A minibinder against a DUF4085 domain-containing protein

A tryptophan on one of the target's helices offered a broad aromatic face to the binder, with tyrosines, acidic side chains and exposed loop backbone making up much of the surrounding site. The target was a DUF4085 domain-containing protein from Ruminiclostridium cellobioparum, and the binder was a helical miniprotein of 76 residues. All structures described here were modeled, and the effects on binding are estimates that have not been tested by experiment.

Target sequence: MKYFTKKLWADIQNEKKYEETRDLWDNAVSEYHKQFEGLKSRLPVDVYEIYKQYSLHDSRIVSLEAVNYSPIKRSNKSKRSNKSICVTLKISIDDNILIFEYKNVTDINFKYSVENQKFEDINDNLGYIGYDELTEKNKNYLMHEFLLSTGNTIEIIFKNVKVFLG

Starting binder sequence: MSPSDRRRVRRFVRVVRALSRQVAALPPPTTAEGRQRRRWLVRVLADALADPLLWVRYNSRFQLHQIRRVLRRLQQ

Predicted structure:
Amino acid sequence: MKYFTKKLWADIQNEKKYEETRDLWDNAVSEYHKQFEGLKSRLPVDVYEIYKQYSLHDSRIVSLEAVNYSPIKRSNKSKRSNKSICVTLKISIDDNILIFEYKNVTDINFKYSVENQKFEDINDNLGYIGYDELTEKNKNYLMHEFLLSTGNTIEIIFKNVKVFLG
Amino acid sequence: MSPSDRRRVRRFVRVVRALSRQVAALPPPTTAEGRQRRRWLVRVLADALADPLLWVRYNSRFQLHQIRRVLRRLQQ
């Protein structure tokens, strides 16, 4: 996370740090919006518009699925970084399911830990999304990062993405 | 503003107004730390009402948890 860091998120919630953090937080919102507008040419128009219209803040992850299509028939290939890896992320937001389909995925990082949670259903321990950031990784790839209320994180690096309402 | 945003804003504003009334009903704090916490509650709830769309998009659930936590301590 570049704009909405764990530290910024913790500090904006701290009554002793709120006054000094508020301007930093406003700047993070402004700078992220500016950066995201700069991605317009990197995204399909429908992806850009749907992502812009829906805030993922306080929404809940329904599923995260990675499928390796590489070992299909005649699968003597081993290039796992190719178009064979697809990720599907489903997010519950209000009355809708928002679906992200990432293609040409090079990295999937899911940090999951049940710290000090002696009672949680492991399927329910993702909490809700605090922040997400869609950013440029390089000229060829984008990165989508998630910071969850449980402290868990998701990072997906990809070339192409589709987004739609289910 | 999306239909989802409108519903979130309406719900959020209702909650914030209810919390603001509870802060207004607090007896005067007797410690410096209590006075600081009350000042923060007043400021953060005012900020939330000033731009509720910003809050439902970026700062609603966690901040409400903190507001409720601090308010409960001042009510004890």

At the start, the binder's first helix faced the target's Asp94, its second lay along Glu15, Tyr18 and Arg22, its third covered Trp25, and its fourth reached Trp9 and Tyr128. Each trial altered the binder and was compared with the best design so far.

1. Leu54Ala, in the binder's third helix, reduced predicted binding. The leucine had rested against the target's Trp25 and Val29, whereas alanine made no lasting contact, and the binder's Tyr58 also lost touch with Trp25. A methyl group was probably too short to cover this hydrophobic patch. Leucine was retained.

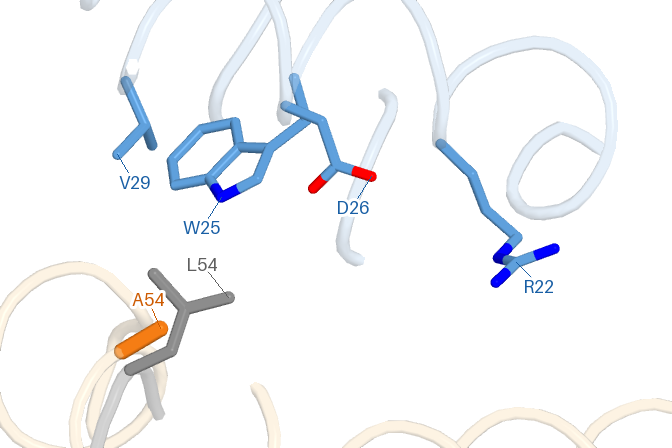
Leu54Ala beside the target's Trp25 and Val29, with the old side chain in gray, the new one in orange and target residues in blue. The close-ups each come from a single predicted structure, whose polar contacts are dashed; the description keeps to bonds found in a majority of the models.

2. Arg57Lys, in the same helix, was computed to be unfavorable. Lysine preserved the contacts with the target's Ser55 but lost arginine's hydrogen bonds to the backbone of Lys52 and Gln53. Since both side chains are positive, the difference probably lay in arginine's longer reach and its guanidinium group, which can donate to neighboring carbonyls at once. Arginine stayed.

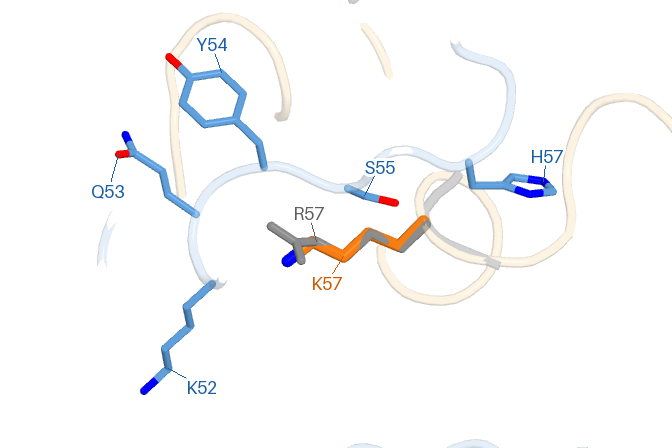
Arg57Lys with the target's Lys52, Gln53 and Ser55.

3. With Ser4Tyr, in the first helix, predicted binding was stronger. Serine had offered only a hydrogen bond to the target's Asp94. Tyrosine lay against Tyr54, Ile93 and Asp94 and formed a hydrogen bond to the backbone of Ser55, suggesting that there was room for a large ring with a polar tip. The salt bridge to Asp94 passed from the binder's Arg8 to its Arg7. The change was carried forward.

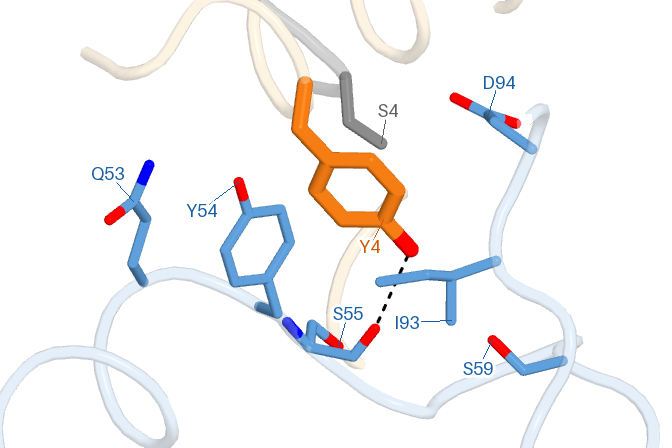
Ser4Tyr among the target's Tyr54, Ser55, Ile93 and Asp94.

4. Asp47Arg, in the second helix, was expected to hurt considerably. Aspartate had formed a hydrogen bond with the target's Tyr18 and a salt bridge with Arg22. Arginine gave up both and brought a positive charge close to Arg22. It found a salt bridge with the target's Glu19, but this apparently did not make up for the losses and the repulsion. Aspartate was kept.

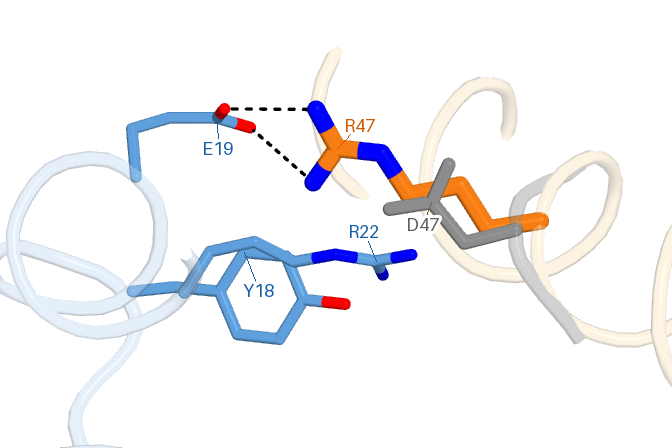
Asp47Arg near the target's Tyr18, Glu19 and Arg22.

5. Arg37Gln in the second helix and Arg61Leu in the fourth together improved predicted binding. Gln37 replaced a salt bridge to the target's Glu15 with a hydrogen bond. Leu61 kept the backbone hydrogen bond to Asp58 and the packing against Asp58 and Tyr128, so those contacts did not require a charge. The binder's Phe62 also left the target's Ser149 and gained Ile12, His57 and Tyr131. Neither change could be credited alone, and both were adopted.

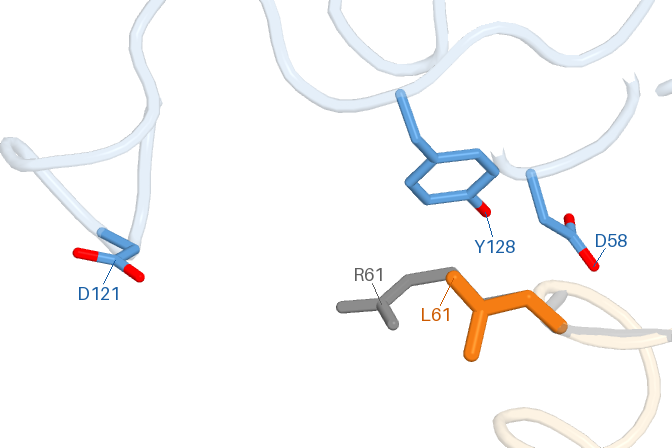
Arg61Leu beside the target's Asp58 and Tyr128.

6. Predicted binding was weaker with Arg11Glu, in the first helix. In the best design so far, Arg11 formed a salt bridge with the target's Asp94, while glutamate had no persistent partner. Reversing the charge near an acidic loop probably removed an attraction and may have added repulsion. The change was dropped.

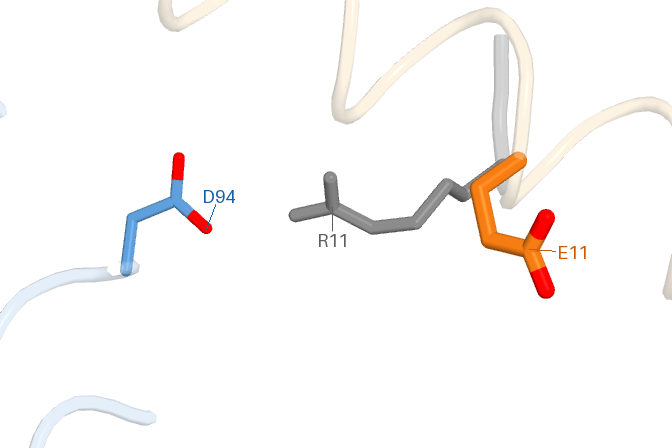
Arg11Glu and the target's Asp94.

7. Tyr58Asn, in the third helix, greatly reduced predicted binding. Tyrosine had nestled among the target's Phe4, Trp25, Val29 and Tyr131, with a backbone hydrogen bond to Tyr131. Asparagine only grazed His33 and Ser55, and the binder shifted on the target. The ring appeared to be an anchor that a small polar amide could not replace, and it was retained.

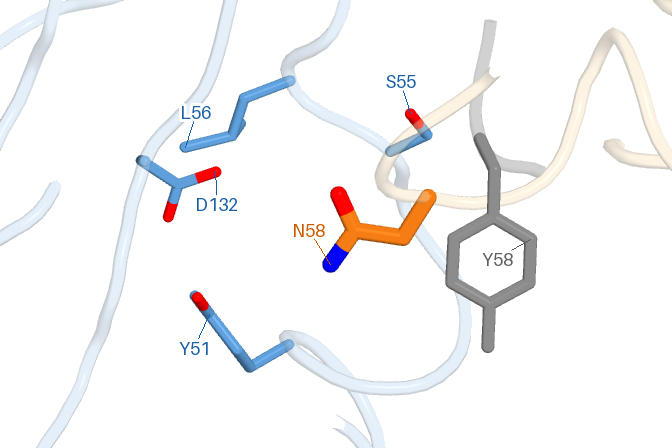
Tyr58Asn near the target's Tyr51, Ser55, Leu56 and Asp132, with the old binder laid onto the new pose.

8. Glu33Val, in the second helix, was computed to be highly unfavorable. Neither side chain made a sustained contact with the target. Elsewhere, the binder's Ser2 parted from the target's Gln53, and its Phe62 from Ile12, but the contacts did not explain so large an effect. Valine's poor helix-forming tendency may have contributed. Glutamate stayed.

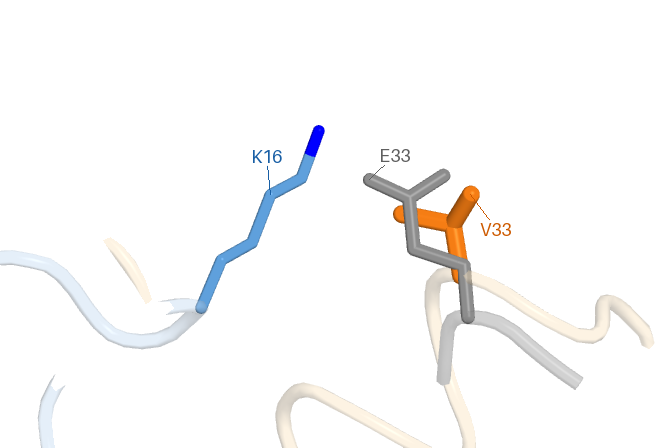
Glu33Val and the target's Lys16.

9. Arg57His, in the third helix, made predicted binding much weaker. Like lysine, histidine kept the contacts with the target's Ser55 and lost the hydrogen bonds to the Lys52 and Gln53 backbone. The binder's Leu54 also came away from Trp25 and Val29. Being shorter and mostly uncharged, histidine was plausibly an even poorer substitute than lysine, and it was not adopted.

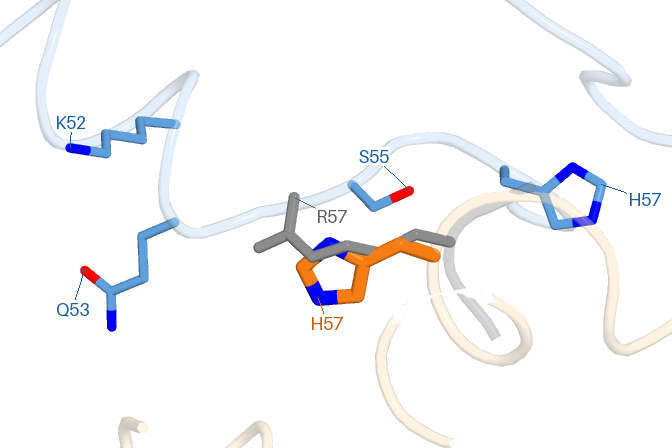
Arg57His with the target's Lys52, Gln53 and Ser55.

10. Leu54Ala, now made in a binder carrying Tyr4, Gln37 and Leu61, was expected to hurt substantially. Once more, position 54 lost the target's Trp25 and Val29, and the binder's Tyr58 lost Trp25. The repetition suggested that leucine both covered the patch and helped to seat the nearby tyrosine. Leucine again remained.

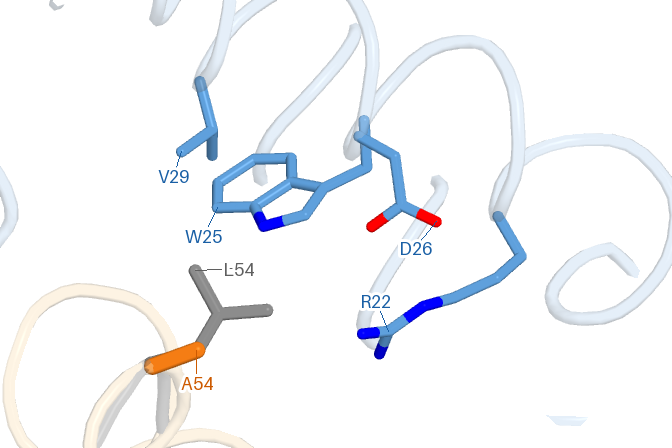
Leu54Ala beside the target's Trp25 and Val29.

11. Pro3Arg in the first helix, combined with Asp47Tyr in the second, sharply reduced predicted binding. Proline had only brushed the target's Gln53, whereas aspartate had engaged Tyr18 and Arg22. The variant could not be placed reliably on the target, so its contacts were unknown. Removing the acidic partner of Arg22 was a plausible cause, in line with trial 4, but the two changes could not be separated. Both were discarded.

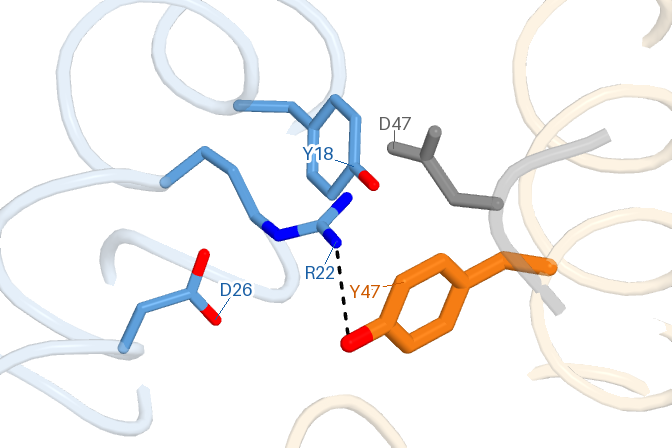
Asp47Tyr near the target's Tyr18, Arg22 and Asp26.

12. Phe62Arg, in the fourth helix, was computed to be favorable. Phenylalanine had touched the target's Trp9, Ile12, Gln13, His57 and Tyr131. Arginine kept Trp9 and Gln13 and reached Ser149, forming a hydrogen bond to its backbone. The binder's Asn59 and Gln63 also gained hydrogen bonds to Gln13. These polar contacts seemed to outweigh those lost, perhaps because arginine can lie along an aromatic ring while donating hydrogen bonds from its tip. It was carried forward.

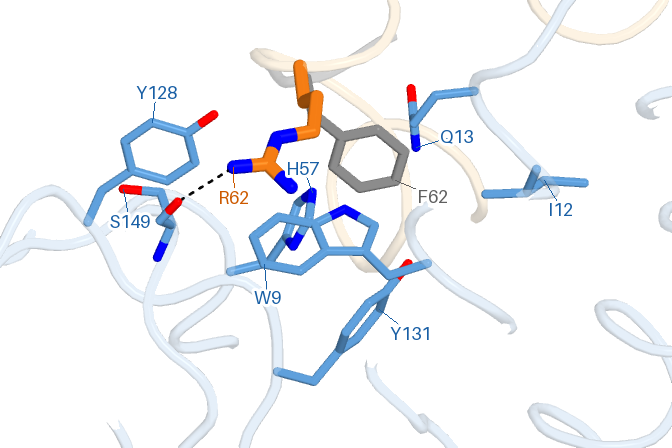
Phe62Arg among the target's Trp9, Ile12, Gln13, Tyr131 and Ser149.

13. Tyr4Arg, in the first helix, left predicted binding far weaker. Arginine still touched the target's Ile93 and Asp94, but lost the contact with Tyr54 and the hydrogen bond to Ser55. Its new salt bridge with Asp94 came as the binder's Arg11 lost its own. Tyrosine's shape and hydroxyl apparently mattered more here than additional charge, and tyrosine was kept.

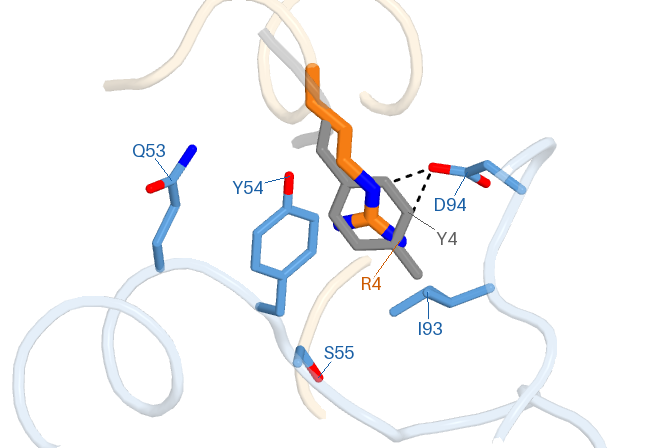
Tyr4Arg among the target's Tyr54, Ser55, Ile93 and Asp94.

14. Together, Gln36Ile in the second helix and Gln63Arg in the fourth were expected to hurt greatly. Gln36 had formed a hydrogen bond to the backbone of the target's Glu15, while isoleucine scarcely reached Glu15 and Lys16. Gln63 had been hydrogen-bonded to Gln13, while arginine merely leaned on Ile12. Either loss could have mattered, and both glutamines were retained.

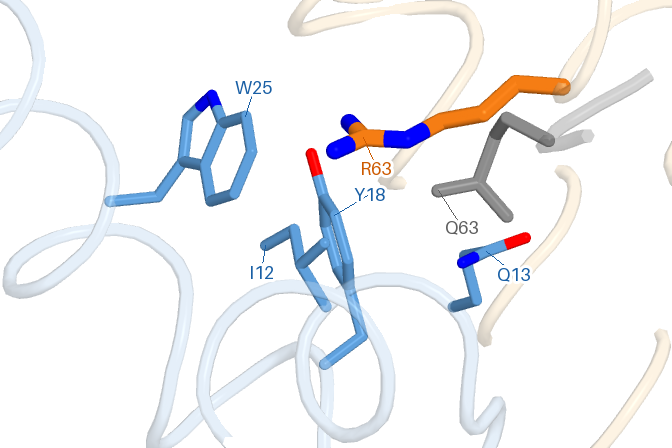
Gln63Arg near the target's Ile12 and Gln13.

15. A large reduction in predicted binding followed Tyr4His and Arg8Leu, both in the first helix. Histidine engaged only the target's Asp94, giving up Tyr54, Ser55 and Ile93. Leucine could not reproduce Arg8's hydrogen bond to the backbone of His57 and made no stable contact. The helix probably lost much of its hold, although the share of each change was unknown. Neither was kept.

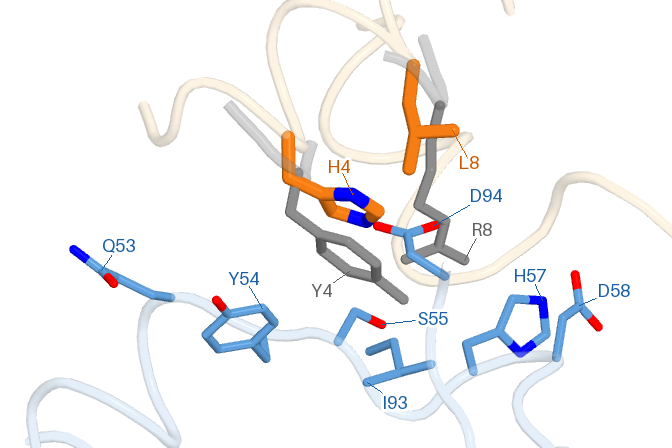
Tyr4His and Arg8Leu with the target's Tyr54, Ser55, His57, Ile93 and Asp94.

16. Asn59Gln, in the loop between the third and fourth helices, was computed to be strongly unfavorable. Glutamine kept the contact with the target's Trp25 and the backbone hydrogen bond to His57, but lost the hydrogen bond to Gln13. The extra methylene may have misplaced the amide or disturbed the turn, since the lost contact alone hardly accounted for the size of the effect. Asparagine stayed.

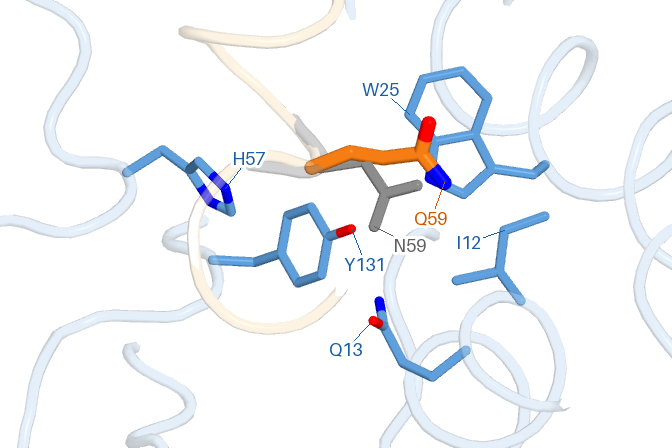
Asn59Gln among the target's Gln13, Trp25 and His57.

17. Predicted binding was much reduced by Arg57Val, in the third helix, and no dependable binding arrangement emerged. Valine has no side-chain donor for the backbone of the target's Lys52 and Gln53. With the lysine and histidine results, this suggested a specific need for arginine's reach and hydrogen bonding. Arginine was retained.

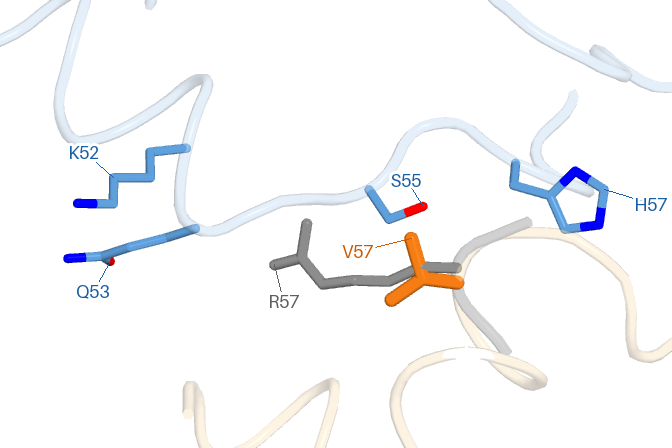
Arg57Val with the target's Lys52, Gln53 and Ser55.

The best design overall came from trial 12 and carried Ser4Tyr, Arg37Gln, Arg61Leu and Phe62Arg. Its predicted binding was far stronger than that of the starting design, and its interface was modeled with confidence.

Final binder sequence: MSPYDRRRVRRFVRVVRALSRQVAALPPPTTAEGRQQRRWLVRVLADALADPLLWVRYNSLRQLHQIRRVLRRLQQ

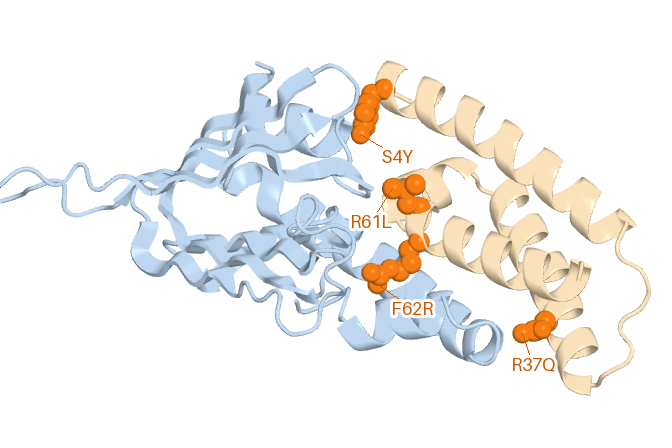
The whole final complex, with the target in pale blue, the binder in pale orange and the side chains that differ from the start as orange spheres.

The predictions favored a hydrophobic center, with the binder's Leu54 and Tyr58 covering the target's Trp25 and Val29. Around it they favored closely matched polar groups on the binder: Arg57 for the backbone of the target's Lys52 and Gln53, Asn59 for Gln13, and Arg62 for Trp9 and the Ser149 backbone. Binder position 4 did best with a tyrosine spanning the target's Tyr54, Ser55 and Ile93. Charge preferences were local, with an acid at binder position 47 facing the target's Arg22 and a base at position 11 facing Asp94. Evidence for the binder's Arg8, Gln36, Gln37, Leu61 and Gln63 came only from paired changes and was less certain.

The predictions argued against shrinking the hydrophobic anchors, placing like charges together, and assuming that similar side chains were interchangeable, as with lysine at binder position 57 or glutamine at 59. They also disfavored valine in place of the binder's Glu33, even though that position lay outside the steady contacts with the target.